User: Which surface does this minibinder cover on the Tudor domain-containing protein from Toxocara canis?

Target: MFQLALPEGCHCEVLVCSIVDAGHFFVQQPAHPSYQSLSRLDCYMFAVYSISAGIPQLPKPCEPGLLCAAPANGGWFRAVTVACSEVEDEVLVQFVDYGGYSSILRSDLRQIRSDFMSLPFQAAECYLAHVQPVDGSSSWSSKATKIFQALTTGRVVDAFVVGHDIDDMMI

Starting binder: MSEFERKLERGIAGMSPERQEAARAFYRRVRHLIEAPDAAEALQIIVRFHANGALVIGKDPYR

Computed backbone of the complex, before any changes:
Amino acid sequence: MFQLALPEGCHCEVLVCSIVDAGHFFVQQPAHPSYQSLSRLDCYMFAVYSISAGIPQLPKPCEPGLLCAAPANGGWFRAVTVACSEVEDEVLVQFVDYGGYSSILRSDLRQIRSDFMSLPFQAAECYLAHVQPVDGSSSWSSKATKIFQALTTGRVVDAFVVGHDIDDMMI
Amino acid sequence: MSEFERKLERGIAGMSPERQEAARAFYRRVRHLIEAPDAAEALQIIVRFHANGALVIGKDPYR
């Protein structure tokens, strides 16, 4: 109901919808029955929130974990608050259907209507197993990230989620 | 054959012929994007994806 889970220990089809780096990304499940409702949700949110005057902004202080409507790329999307800066009145949000993080002014966020909360969150945050950046680096190179993007962008790929015990054994 | 291509061939040697050719085909499409200093990371991603036929997703390393 809230977050669409990736099943552990079996294969599922995924679409990479946001990439942080070569080992850190967000996926949707296009084969899941709920996925087909996402485009309709996007249209309804655009229609409601494009005329956002009179729709309540997020409260001060803004607590983490609050679902909201956030503006992005000319549209409006569901996001959850991750961290709030009281000094600059900015909110770090995570987009729950498309992935990714963004820092947005609290005054640009809107409270979300309850009828937009019924769709399970479509994007799951993921990390590649069994790979690490080379040479002790704490981050993946831009080249590795570009290759991962080229491998996954615009296509449905198979994914397999390892459990803690399986992941530990394979390392 | 370049050093990168030799490393690719070693990494895929145990795979089925179908997966080997898929990995080679992908490499040929993207080799113009690869620069020498970080080729090992790129190779790791290519080889692991084609060996498994899947993205293998693990635990959060920063948890």

Advisor: It covers the target helix bearing I147 and L151, the loops around V131 and W140, and neighboring strands. Two binder helices rest on the helix and loops, while a short binder strand pairs with the target backbone. Every structure and binding outcome here comes from a model, and none is measured. Each variant is compared with the baseline, the best design so far.

User: Should I prioritize I45V+L55F+Y62W?

Advisor: No, predicted binding falls. In the baseline, binder I45 touches target W140, A144 and F148, L55 sits among hydrophobic residues including target F25, and Y62 meets target Y127. The variant has no reliable pose, and the three size changes cannot be separated.

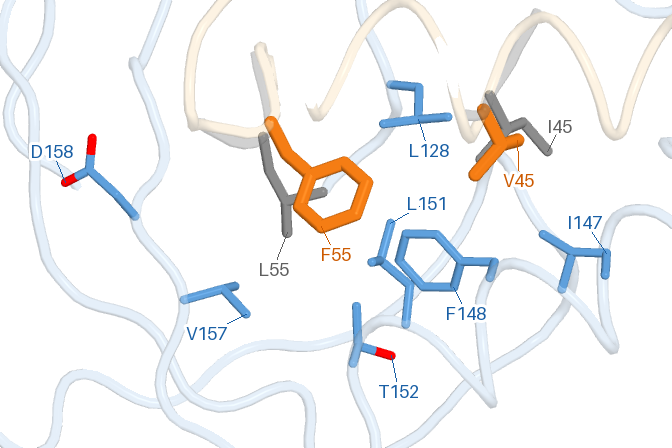
L55F and I45V near target I147, F148 and L151, with old side chains gray, new ones orange and target residues blue. Throughout, dashed lines are the polar contacts of just the one model drawn; some don't hold up in repeat predictions, and the text doesn't count them.

User: Describe how V30E binds compared with the baseline.

Advisor: It is predicted to bind more weakly, with an uncertain pose. Binder V30 rests on target I147, a hydrocarbon surface that probably cannot compensate glutamate for lost water.

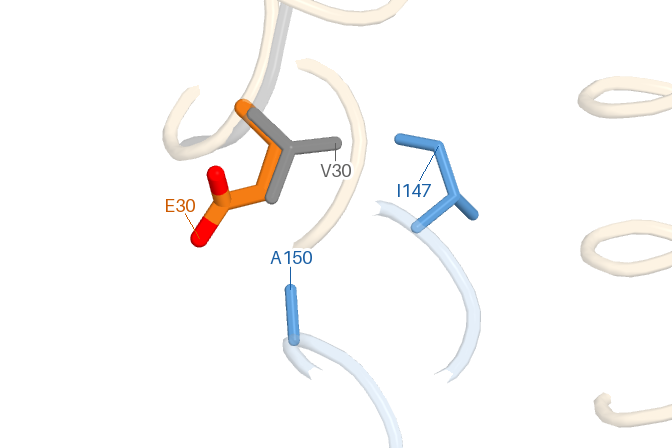
V30E beside target I147 and A150.

User: Tell me if F26Q+Q44E compromises binding.

Advisor: Yes, severely in the prediction, and no pose is trustworthy. Binder F26 covers target I147, A150 and L151, while Q44 hydrogen-bonds to the backbone of target Q132. Losing the ring or the amide donor could be responsible.

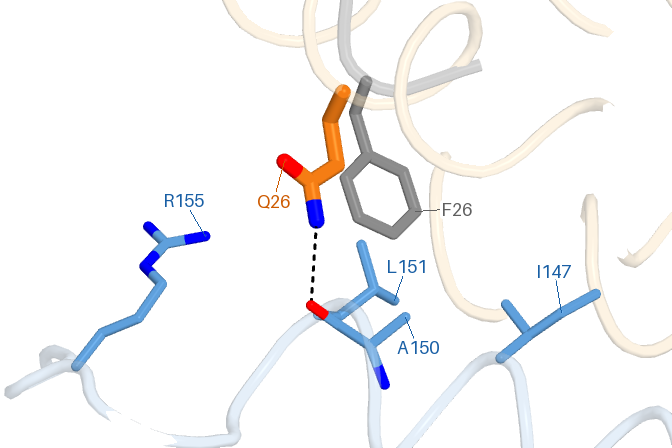
F26Q with target I147, A150, L151 and R155.

User: With I57D, does the binder become less sticky?

Advisor: Yes, the model makes it far less sticky and cannot place it reliably. Binder I57 nestles against target F25, C126 and V161, its backbone pairing with F160 and V162. Aspartate likely suits neither this nonpolar site nor the strand shape.

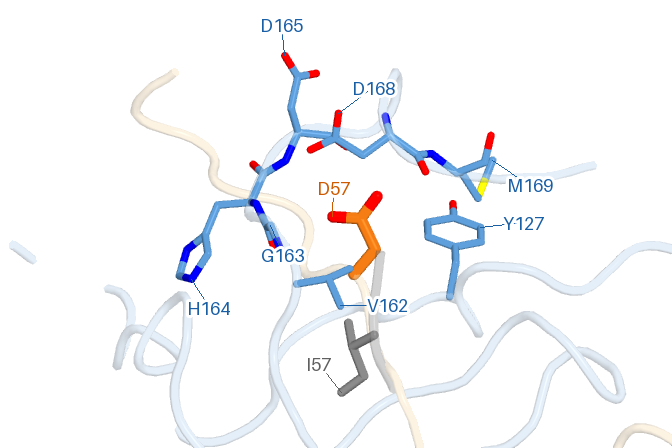
I57D near target Y127, V162 and H164.

User: Is I34E worth prioritizing?

Advisor: Not particularly; predicted binding is about unchanged. Binder I34 touches target I147 from a loop, and glutamate keeps no consistent contact, suggesting that this one is dispensable.

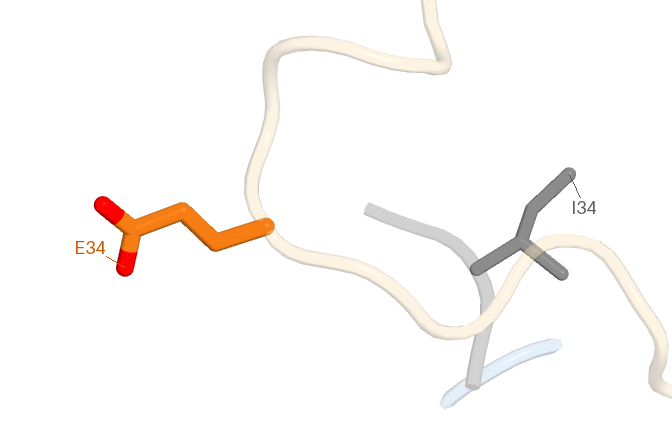
I34E, with the old binder laid onto the new pose and no target residue close enough to draw.

User: How does F26M compare with the baseline?

Advisor: Modelled binding is weaker, and the pose is doubtful. Methionine is still hydrophobic, so target I147, A150 and L151 may need the broad, rigid face of phenylalanine.

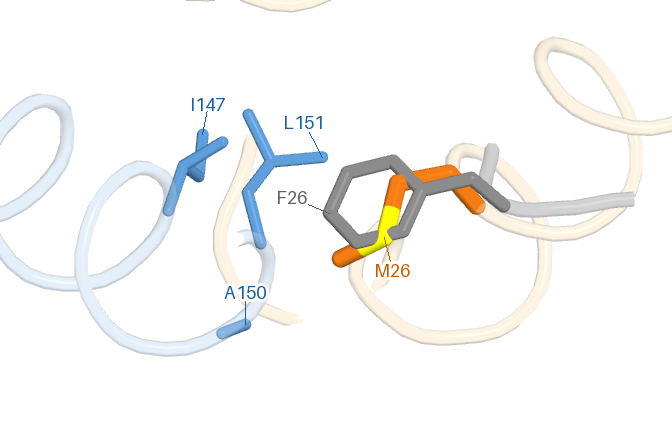
F26M against target I147, A150 and L151.

User: Does L33V+D38Y+A40Q compromise binding?

Advisor: Yes, predicted binding drops, without a dependable pose. Binder L33 and A40 only graze the target, whereas D38 forms a salt bridge with target K143. Tyrosine cannot keep that charge pairing, but no substitution is isolated here.

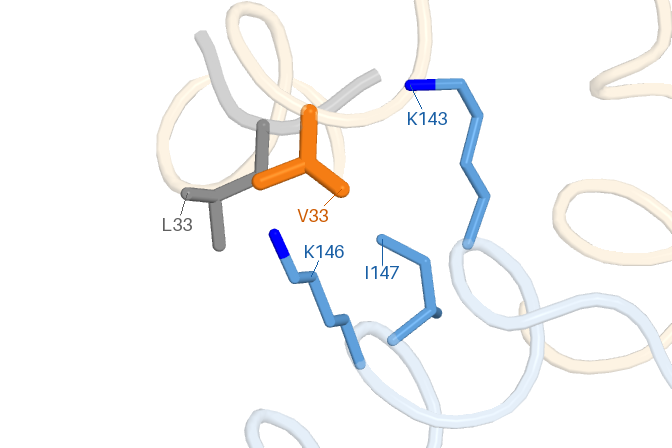
L33V near target K143, K146 and I147.

User: Is L55W+I57Q less sticky?

Advisor: Yes, far less by prediction, with no settled pose. Both binder strand residues contact target F25 and its hydrophobic neighbors in the baseline. Tryptophan may be too bulky, glutamine too polar, or both.

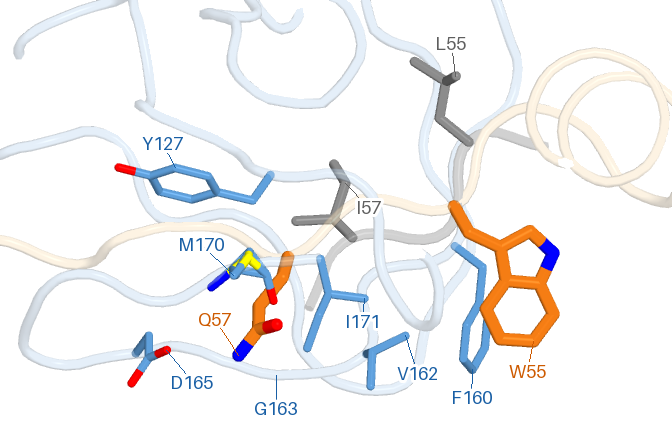
L55W+I57Q near target Y127, F160 and V162.

User: Should I prioritize F49I?

Advisor: There is no particular reason; computed binding is similar. Binder F49, on the third helix, touches target L151 and V157. Isoleucine keeps L151 and trades V157 for F148, apparently an even exchange of hydrophobic contacts.

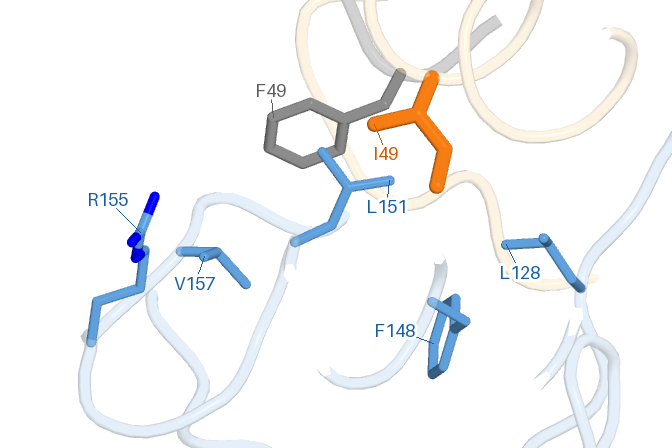
F49I among target F148, L151 and V157.

User: Describe how L55M binds relative to the baseline.

Advisor: It is predicted to bind about as well, in a shifted pose. Methionine leaves leucine's pocket around target F25 and F148 to touch H130, F160 and V162, and pairs with the A129 backbone. Binder A54 takes over the backbone bonds to target D158 and F160, which may compensate.

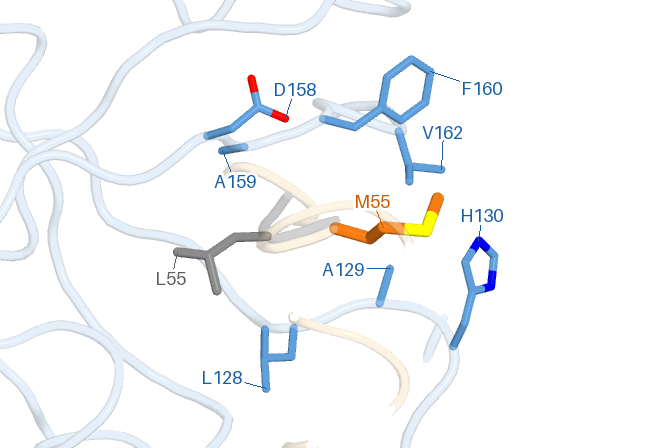
L55M near target A129, H130, F160 and V162.

User: Tell me whether A54G compromises binding.

Advisor: It doesn't; predicted binding strengthens, making this the new baseline. Binder A54, just before the strand, leans on target D158 and A159. Glycine merely brushes D158, and binder L55 loses target T152. These contacts don't explain the gain, though glycine may ease the turn into the strand.

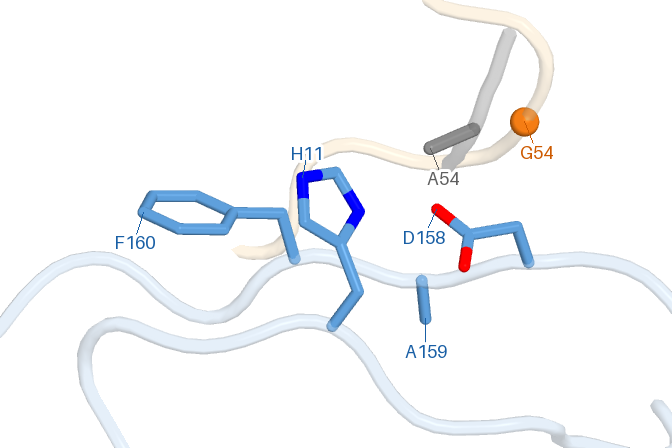
A54G beside target D158, A159 and F160.

User: With E35D+F49Y+D60N, does the binder become less sticky?

Advisor: No, it is modelled as stickier, and all three are carried forward. Binder E35 hardly reaches target K143, but D35 forms a salt bridge with it. Y49 keeps target L151 and loses V157, while position 60 has no steady contact before or after. The salt bridge may help, though credit stays with the group.

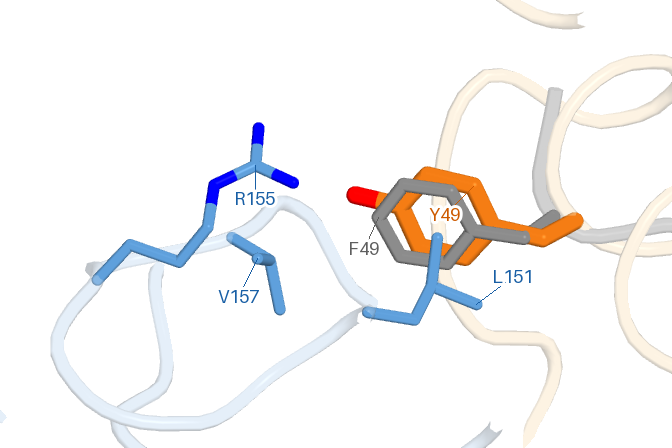
F49Y with target L151, R155 and V157.

User: Should H50F be a priority?

Advisor: Yes, predicted binding rises, and it joins the baseline. Binder H50 only skims target L151, whereas phenylalanine sits against it, plausibly burying more nonpolar surface. Binder L33 also gains contact with target K146, and N60 a hydrogen bond to target Y127.

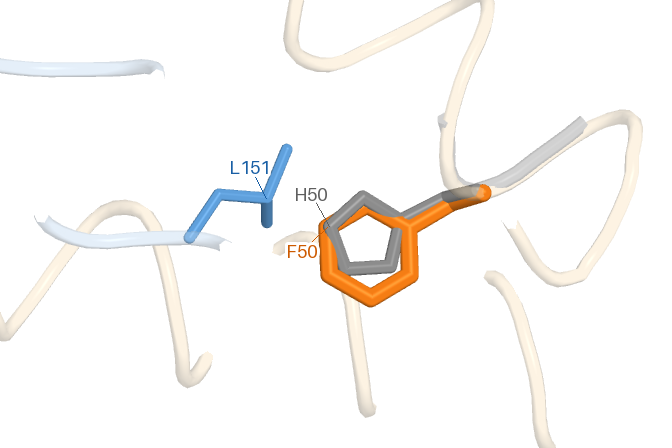
H50F beside target L151.

User: How does F26I+Q44N+R48A bind compared with that baseline?

Advisor: Far more weakly in the model, with no credible pose. The binder gives up its ring over target I147 and L151, shortens the amide that reaches target Q132, and removes the arginine lying on target H130 and V131. Any of these could contribute.

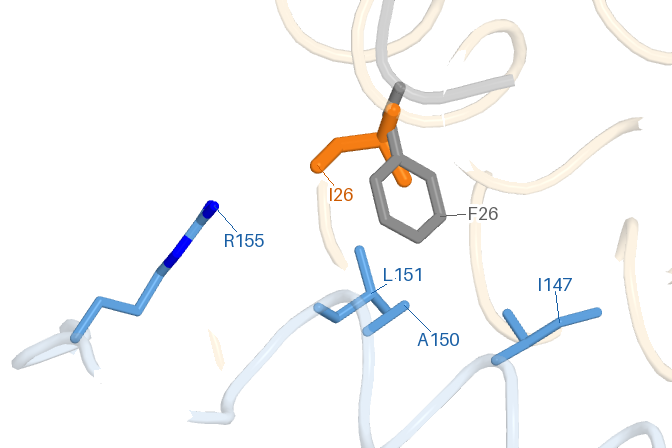
F26I near target I147, A150, L151 and R155.

User: Does Y62L compromise binding?

Advisor: No, predicted binding is essentially intact. Near the binder's end, Y62 touches target Y127 and hydrogen-bonds to the S138 backbone. Leucine only grazes S138, so those contacts seem to add little.

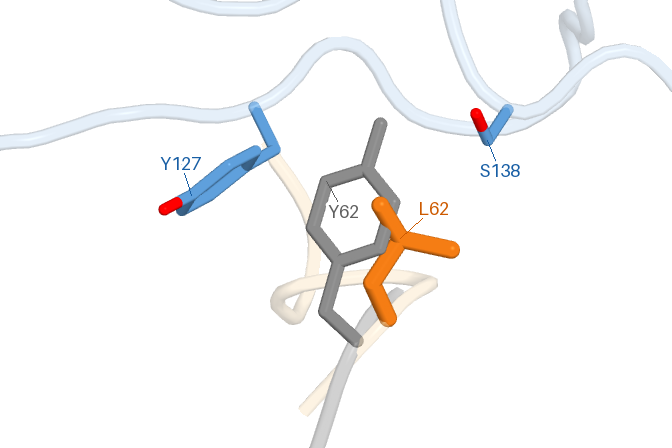
Y62L near target Y127 and S138.

User: Does L55F alone make the binder less sticky?

Advisor: Yes, less sticky by prediction. The backbone bonds to target D158 and F160 survive, but the ring loses target F25 and A159 while gaining L151 and T152. It probably fits this pocket less well than leucine.

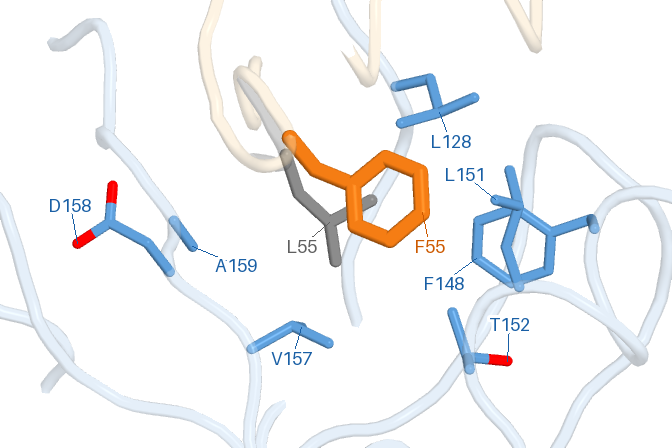
L55F among target L128, F148, L151, T152 and V157.

User: Should I prioritize D38S+R48Q?

Advisor: Yes, computed binding rises, and the pair enters the baseline. Binder S38 still touches target K143 but lacks aspartate's hydrogen bond to S141. Binder Q48 swaps arginine's contact with target H130 and V131 for a hydrogen bond to the A129 backbone. That bond may outweigh several contacts lost elsewhere, but neither substitution is tested alone.

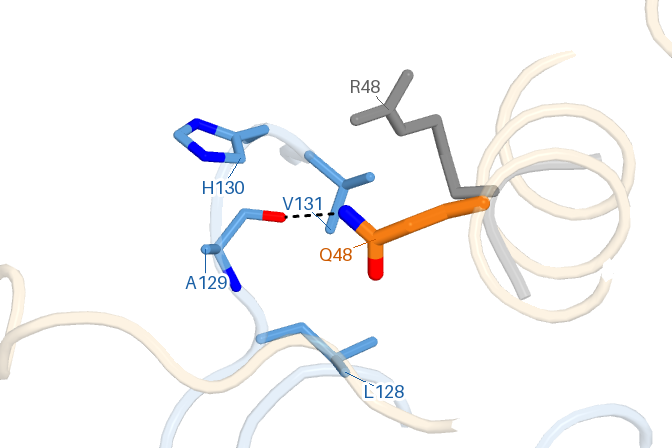
R48Q near target A129, H130 and V131.

User: Describe how N60R binds relative to the baseline.

Advisor: Predicted binding is much the same, so the baseline stands. Binder N60 rests on target Y127, which arginine scarcely touches. Binder Y62 loses Y127 too, while I57 gains target A159. This tail contact appears forgiving.

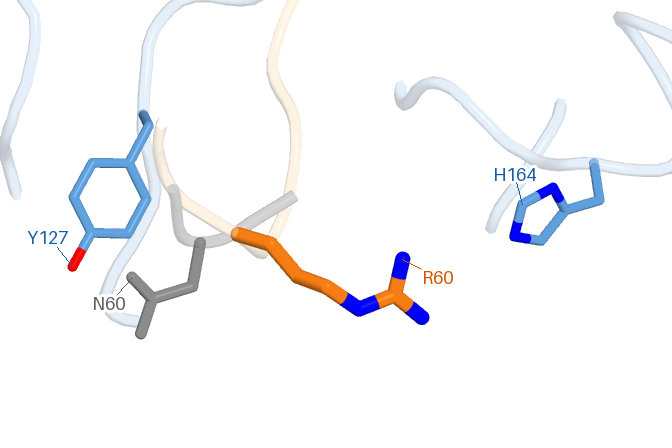
N60R near target Y127 and H164.

User: Which design is best overall?

Advisor: The one carrying E35D+D38S+R48Q+F49Y+H50F+A54G+D60N, which has a confidently modelled interface and is predicted to bind far better than the start.

Final binder: MSEFERKLERGIAGMSPERQEAARAFYRRVRHLIDAPSAAEALQIIVQYFANGGLVIGKNPYR

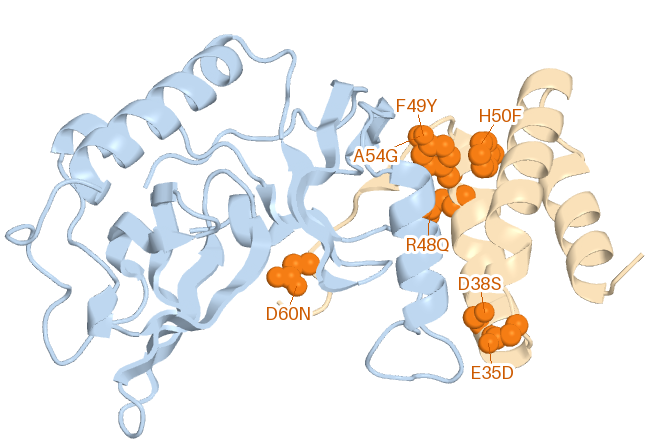
The whole final complex, with the target pale blue, the binder pale orange and side chains that differ from the start as orange spheres.

User: What does this target want from a binder?

Advisor: The predictions favor hydrophobic cover over target I147, A150 and L151, supplied by binder F26, V30 and F50. They also favor a strand paired with the target backbone, with binder L55 and I57 against the nonpolar surface around target F25, and glycine just before it.

Binder I45 on target W140, and the hydrogen bonds from E41 and Q44 to the target's loops, persist from start to finish, though their individual worth is untested. D35 near target K143, S38, Q48 and Y49 are favored only as parts of combinations. Binder positions 34, 60 and 62 tolerate the changes tried, and 49 also accepts isoleucine.

The predictions argue against acidic side chains at binder positions 30 and 57, replacing the ring at 26 even with methionine, and putting an aromatic ring at 55.